Client: The target is a HypC/HybG/HupF family hydrogenase formation chaperone: MCLAIPGKIVKIEGKTAEIDYSGEKRTANTSLIEVNKGDYVIVNAGFIMEKLNKEQAEQAIKEWENAGREDERNR

The starting binder is a nanobody, numbered sequentially: QVQLVESGGGVVQAGGSLRLSCAASGSSYDLRAAAWYRQAPGNVRRLVAAISASGSRTNYEDSVRGRFTISRDNAENTVSLQMNSLKPEDTAIYYCNVLLRSRGTALYYTSWGQGTQVTVSS

The two are predicted to dock like this:
């Protein structure tokens, strides 16, 4: 079971979107939910599957960063 | 801790039907979006069907459209795949893939089922 990290849509072309993960870009299929440039999303199995508001996305990214920071401390 | 329980695979003759089920156990998570994948011998794992968290939108591989139906039961944290008019080329190991949300948080997790064999004989 793996933590899913939100990304931000930077571009939509047809049925695919380009999503930014802190500078690293990935693509995903947009057929399951309507999305717009600037939306925060969760991708699973190559599809955009959830849309988060900005506050939810920022909280989730913060929690992911905290988990990584704690892992570094325990090394 | 989450456990995915897949069921419903087996051997069936061409033209027959099977219903696959994938249930997420554990009170700490809600099943959001889900998908079924399949892998035939010598091939990569490929998407079969996907369903949104609300259940209002679905996506199907072209070869199964009109024959397979993905559905969900939120009260049981279950996703299912009804497979009708089965053909020998549908023979594969079928895997559920789920997006789970930790209750009370904005944290999401992905998980794969163990796989279940579907064999369609002619």
């Amino acid at each position: 079971m793996c933590l899913a990290i939100p990304g931000k849509i930077v571009k939509i072309e047809g049925k695919t979107a380009e999503i930014d993960y802190s500078g690293e870009k990935r693509t995903a299929n947009t057929s399951l939910i309507e999305v717009n440039k600037g939306d925060y999303v969760i991708v699973n199995a190559g599809f955009i599957m959830e849309k988060l508001n900005k506050e939810q996305a920022e909280q989730a990214i913060k929690e992911w960063e905290n988990a990584g920071r704690e892992d570094e401390r325990n090394r | 801790q989450v456990q995915l329980v897949e069921s419903g695979g087996g051997v069936v003759q061409a033209g027959g039907s099977l219903r696959l089920s994938c249930a997420a156990s554990g009170s700490s998570y809600d099943l959001r979006a889900a998908a079924w994948y399949r892998q035939a011998p010598g091939n990569v794992r490929r998407l079969v069907a996907a369903i949104s968290a609300s259940g209002s939108r679905t996506n199907y591989e072209d070869s199964v459209r009109g024959r397979f139906t993905i559905s969900r039961d939120n009260a049981e944290n279950t996703v299912s795949l009804q497979m009708n008019s089965l053909k020998p080329e549908d023979t594969a190991i079928y895997y559920c893939n789920v997006l789970l949300r930790s209750r009370g948080t904005a944290l999401y997790y992905t998980s794969w089922g163990q796989g279940t064999q579907v064999t369609v004989s002619s």

Where do they meet?

Consultant: The binder's CDR3 pairs backbones with the target's C2 and A4, and reaches its I42, E50 and the helix bearing E63. CDR1, CDR2 and the framework touch the target's M1, L32, F47 and M49. All structures here, and all verdicts on binding, are computed rather than measured.

Client: What does Y29F+R57Y do to the strength of the complex?

Consultant: It strengthens it, by prediction. In CDR1, F29 still rests on the target's M1, so the hydroxyl seems dispensable. In CDR2, Y57 trades a salt bridge with the target's E34 for nonpolar contact with I33. Neither replacement can take sole credit, and both carry forward in the best design so far.

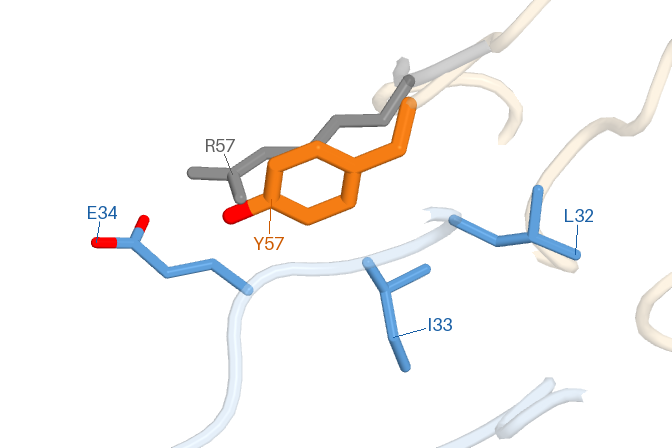
R57Y near target L32, I33 and E34, old binder laid onto the new pose, with old side chain gray, new orange and target blue. Here and below, any dashes link polar atoms that lie close in one sampled model; the text goes by what most predictions agree on, which may be fewer bonds.

Client: Is L107F+Y109N worse at binding than the best design so far?

Consultant: Yes, it is predicted to be far worse. In CDR3, F107 keeps the target's E63 but loses L3 and W64. N109 hydrogen-bonds to the target's L3 backbone, but probably covers M1 and C2 less well than a ring.

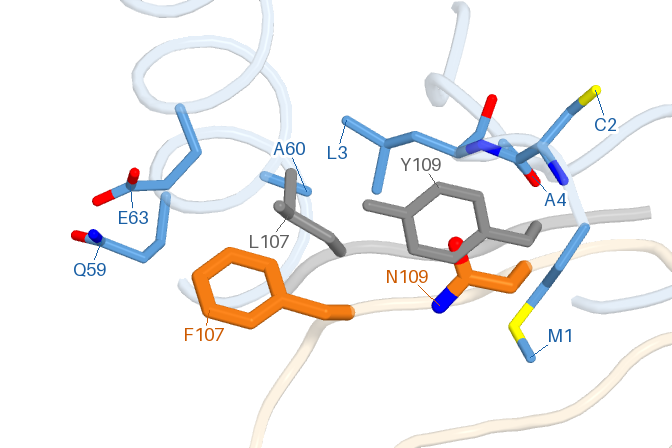
L107F and Y109N beside target M1, C2, L3 and E63.

Client: What would you anticipate from Y108R+Y109W?

Consultant: A decline in predicted binding. R108 forms a salt bridge with the target's E50 but gives up I42 and L52, while W109 keeps tyrosine's partners. Charge pairing apparently cannot repay the lost hydrophobic contact.

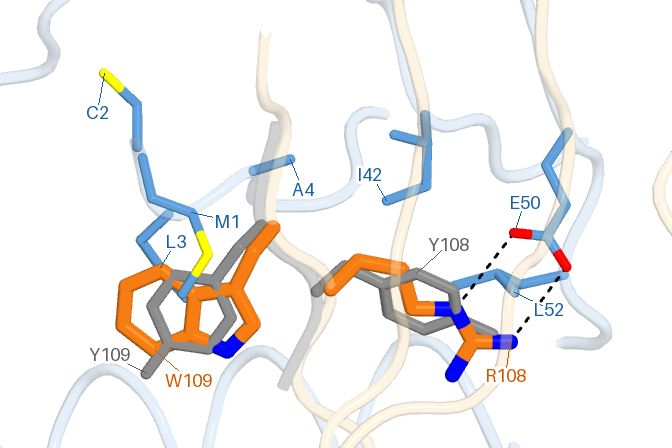
Y108R and Y109W with target L3, I42, E50 and L52.

Client: How does L99K+A106H affect the complex?

Consultant: It weakens it greatly in the model, and the binder shifts. In CDR3, K99 leaves the target's E50 and hydrogen-bonds to V43 and N44, bringing a possibly costly charge beside nonpolar I42. H106 loses alanine's hold on the target's helix.

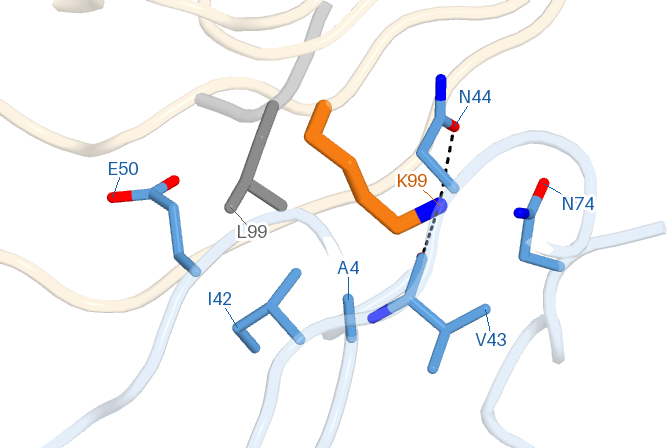
L99K among target I42, V43, N44 and E50.

Client: Does N97F+Y108F bind worse than the best design so far?

Consultant: Yes, much worse, computationally. Both CDR3 residues stay in contact, but F97 loses the hydrogen bond to the target's N44, and F108 the one to E50. Leaving those polar groups without partners may be the cost.

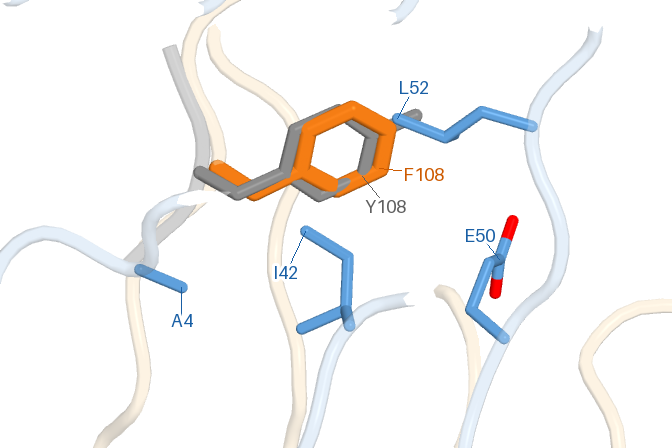
Y108F beside target I42, E50 and L52.

Client: What outcome would you expect from L107N+Y109N?

Consultant: A steep predicted decline. N107 retains just a backbone hydrogen bond to the target's E63, abandoning L3 and W64. N109 again bonds to the target's L3 backbone. Small polar amides seem poor substitutes on this largely hydrophobic surface.

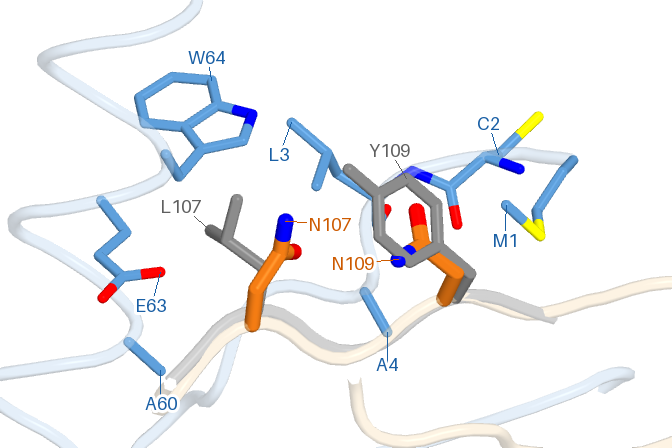
L107N and Y109N near target L3, E63 and W64.

Client: What does L99M+L107W do to binding?

Consultant: It sharply weakens predicted binding. M99 additionally reaches the target's M49, while W107 adds A67 and a hydrogen bond to E63. The binder's Y108 loses its bond to the target's E50, but the contacts otherwise explain little.

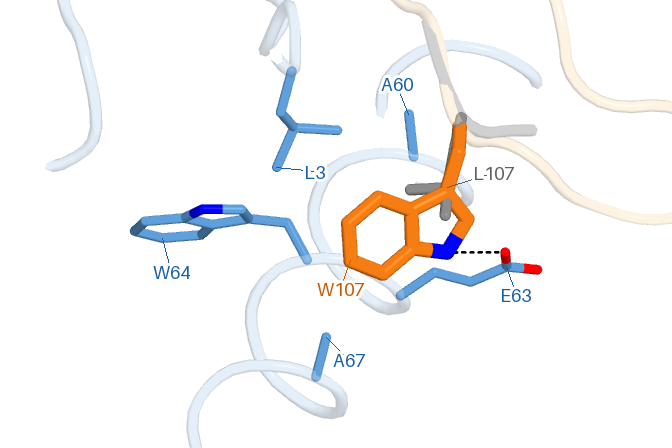
L107W with target L3, E63, W64 and A67.

Client: Is A106F+Y109F worse than the best design so far?

Consultant: Yes, it is modelled as worse. F106 spreads along the target's helix from Q56 to E63, and F109 keeps tyrosine's partners. The binder's L107 loses the target's W64, so the added bulk may displace the loop.

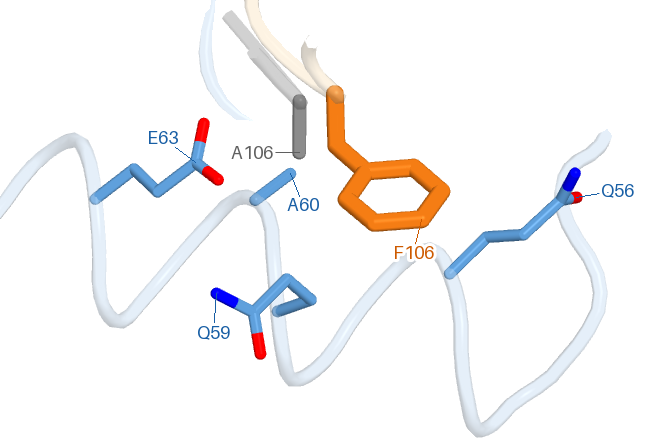
A106F against target Q56, Q59, A60 and E63.

Client: If you tried Y57H+Y108D, what would you anticipate?

Consultant: A large decline in expected binding. H57 lets go of the target's I33. D108 keeps only backbone pairing with the target's A4, losing I42, L52 and E50, and its negative charge probably sits poorly near that glutamate.

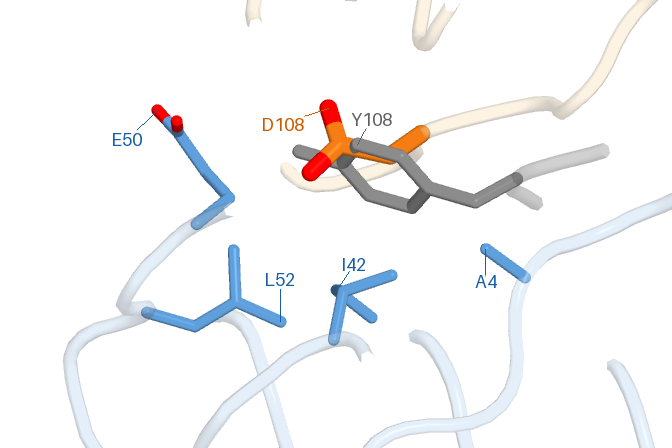
Y108D near target A4, I42, E50 and L52.

Client: What is the effect of A53D+T105A?

Consultant: The modelled complex weakens. Both original residues only graze the target. In CDR2, D53 puts a negative charge close to the target's E50, suggesting repulsion. In CDR3, A105 loses its faint touch on the target's E63, and neighbouring residues lose some helix contacts.

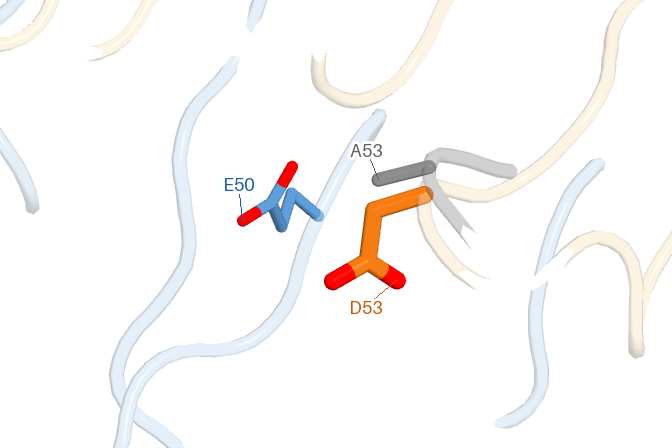
A53D beside target E50.

Client: Does A34W+L100M fall behind the best design so far?

Consultant: Yes, its predicted binding is worse. In CDR1, W34 finds no lasting contact where alanine brushed the target's M49. In CDR3, M100 settles against the target's M1, but the binder's V2 leaves it, and Y108 loses its hydrogen bond. The larger side chains may disturb their neighbours.

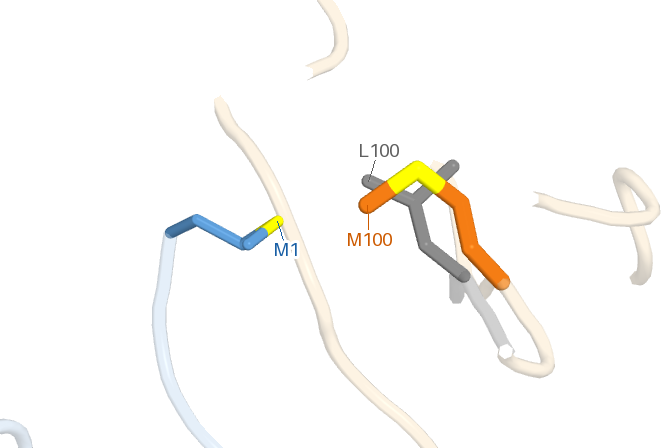
L100M beside target M1.

Client: What would you expect from N59S+L100P?

Consultant: A major predicted decline. In CDR2, the shorter S59 still touches the target's L32 but loses the hydrogen bond to the S31 backbone. P100, like leucine, only skims the target's M1. Proline may instead distort CDR3, which loses helix contacts.

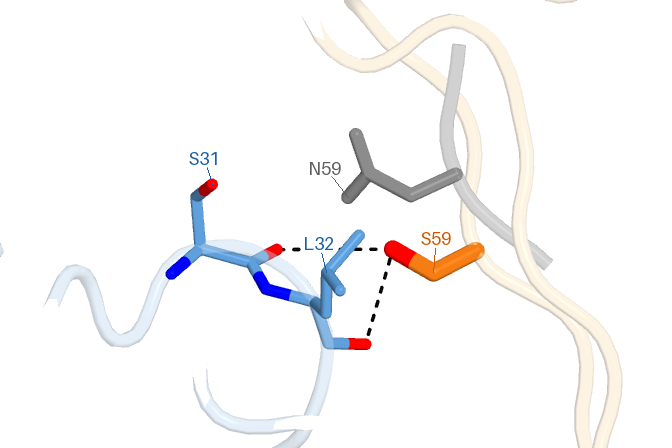
N59S near target S31 and L32.

Client: What does L107V+Y109F do to the complex?

Consultant: It weakens it considerably, by prediction. V107 keeps the target's E63 but loses L3 and W64, while F109 preserves tyrosine's contacts. Valine is probably too short to span the gap that leucine fills.

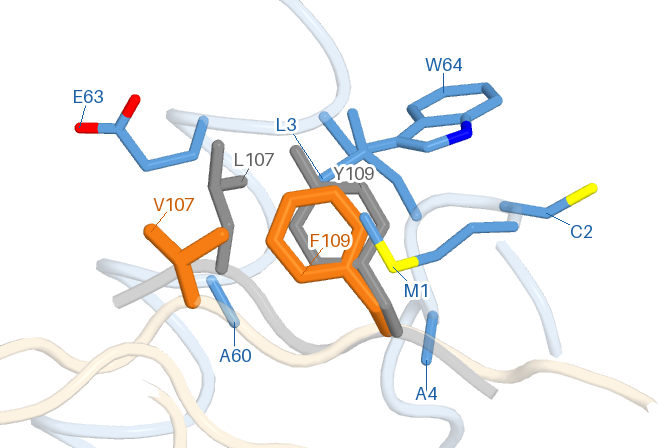
L107V and Y109F with target L3, E63 and W64.

Client: Is A106R+Y109E worse than the best design so far?

Consultant: Yes, far worse in computed binding. R106 detaches from the target's helix, and E109 loses the target's C2. A carboxylate likely suits the nonpolar side chains there poorly.

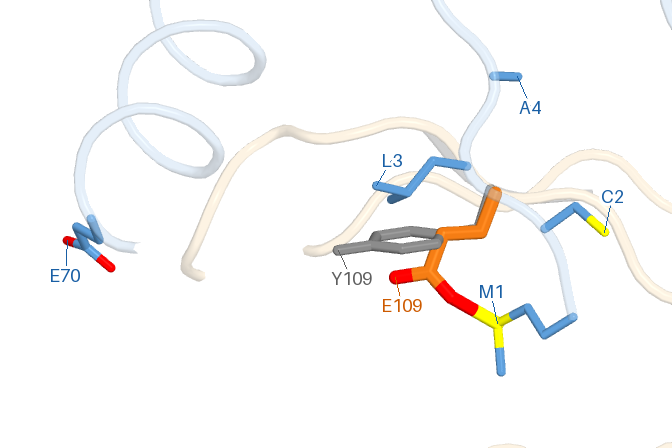
Y109E beside target M1, C2 and L3.

Client: What outcome would you anticipate from A50V+A106S?

Consultant: An improvement in predicted binding. In CDR2, V50 keeps the target's L32 and adds F47, plausibly filling hydrophobic space. S106 exchanges contacts with the target's Q59, A60 and E63 for a hydrogen bond to Q56. Nearby, the binder's Y57 moves onto the target's L32, and N59 onto F47. Either replacement could be responsible, and both carry forward.

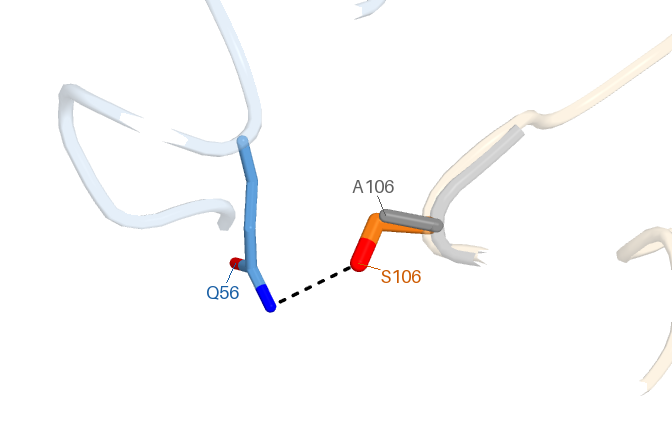
A106S beside target Q56, with the old binder laid onto the new pose.

Client: What does S106L+L107K do to that complex?

Consultant: It weakens predicted binding. L106 touches the target's Q56, but its side chain cannot hydrogen-bond. K107 contacts the target's E63 without a salt bridge and loses L3 and A60, while the binder's Y108 loses its bond to the target's E50. Polar and nonpolar groups both seem misplaced.

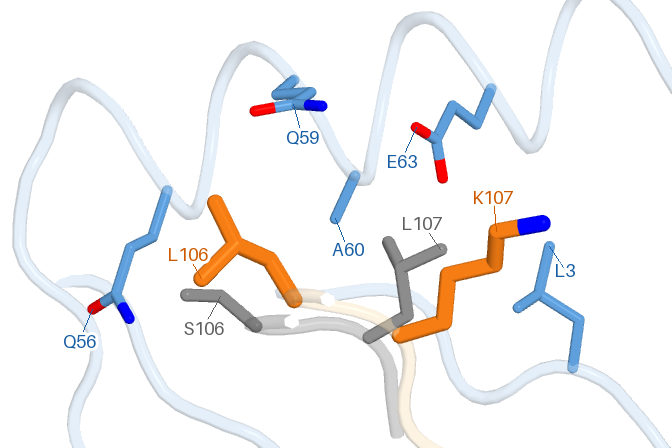
S106L and L107K near target L3, Q56, A60 and E63.

Client: Which design comes out best overall?

Consultant: The variant carrying Y29F+A50V+R57Y+A106S, with a confidently modelled interface and predicted binding far better than the start: QVQLVESGGGVVQAGGSLRLSCAASGSSFDLRAAAWYRQAPGNVRRLVAVISASGSYTNYEDSVRGRFTISRDNAENTVSLQMNSLKPEDTAIYYCNVLLRSRGTSLYYTSWGQGTQVTVSS

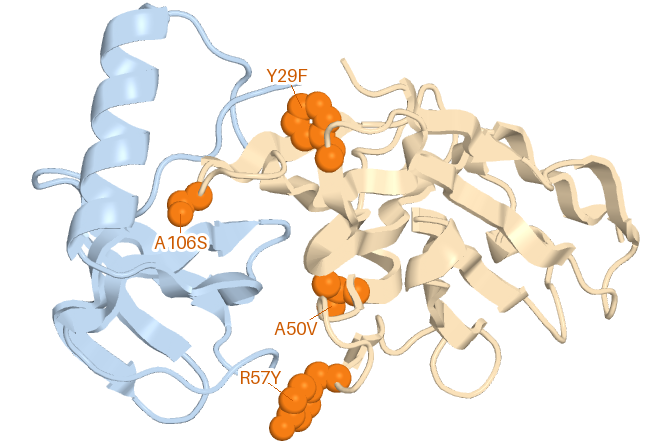
The whole final complex, target pale blue and binder pale orange, with side chains that differ from the start as orange spheres.

Client: So what does this target want from a binder?

Consultant: Every replacement came paired, so individual preferences are inferences. The predictions favor a CDR3 that pairs backbones with the target's C2 and A4, with leucine at binder position 107 between the target's L3 and its helix. They favor tyrosine at 108, whose ring covers the target's I42 and L52 while its hydroxyl bonds to E50, and tyrosine at 109 over the target's first residues.

They also favor keeping the binder's L99 against the target's I42, and its N97 bonded to the target's N44. Binder position 106 appears to need something small, such as serine facing the target's Q56. In CDR2, V50 and Y57 suit the hydrophobic patch around the target's L32 and F47.

The predictions argue against bulk at binder position 106, proline at 100, charges in place of CDR3's hydrophobic contacts, and acids near the target's E50. Extra contacts alone do not guarantee better predicted binding.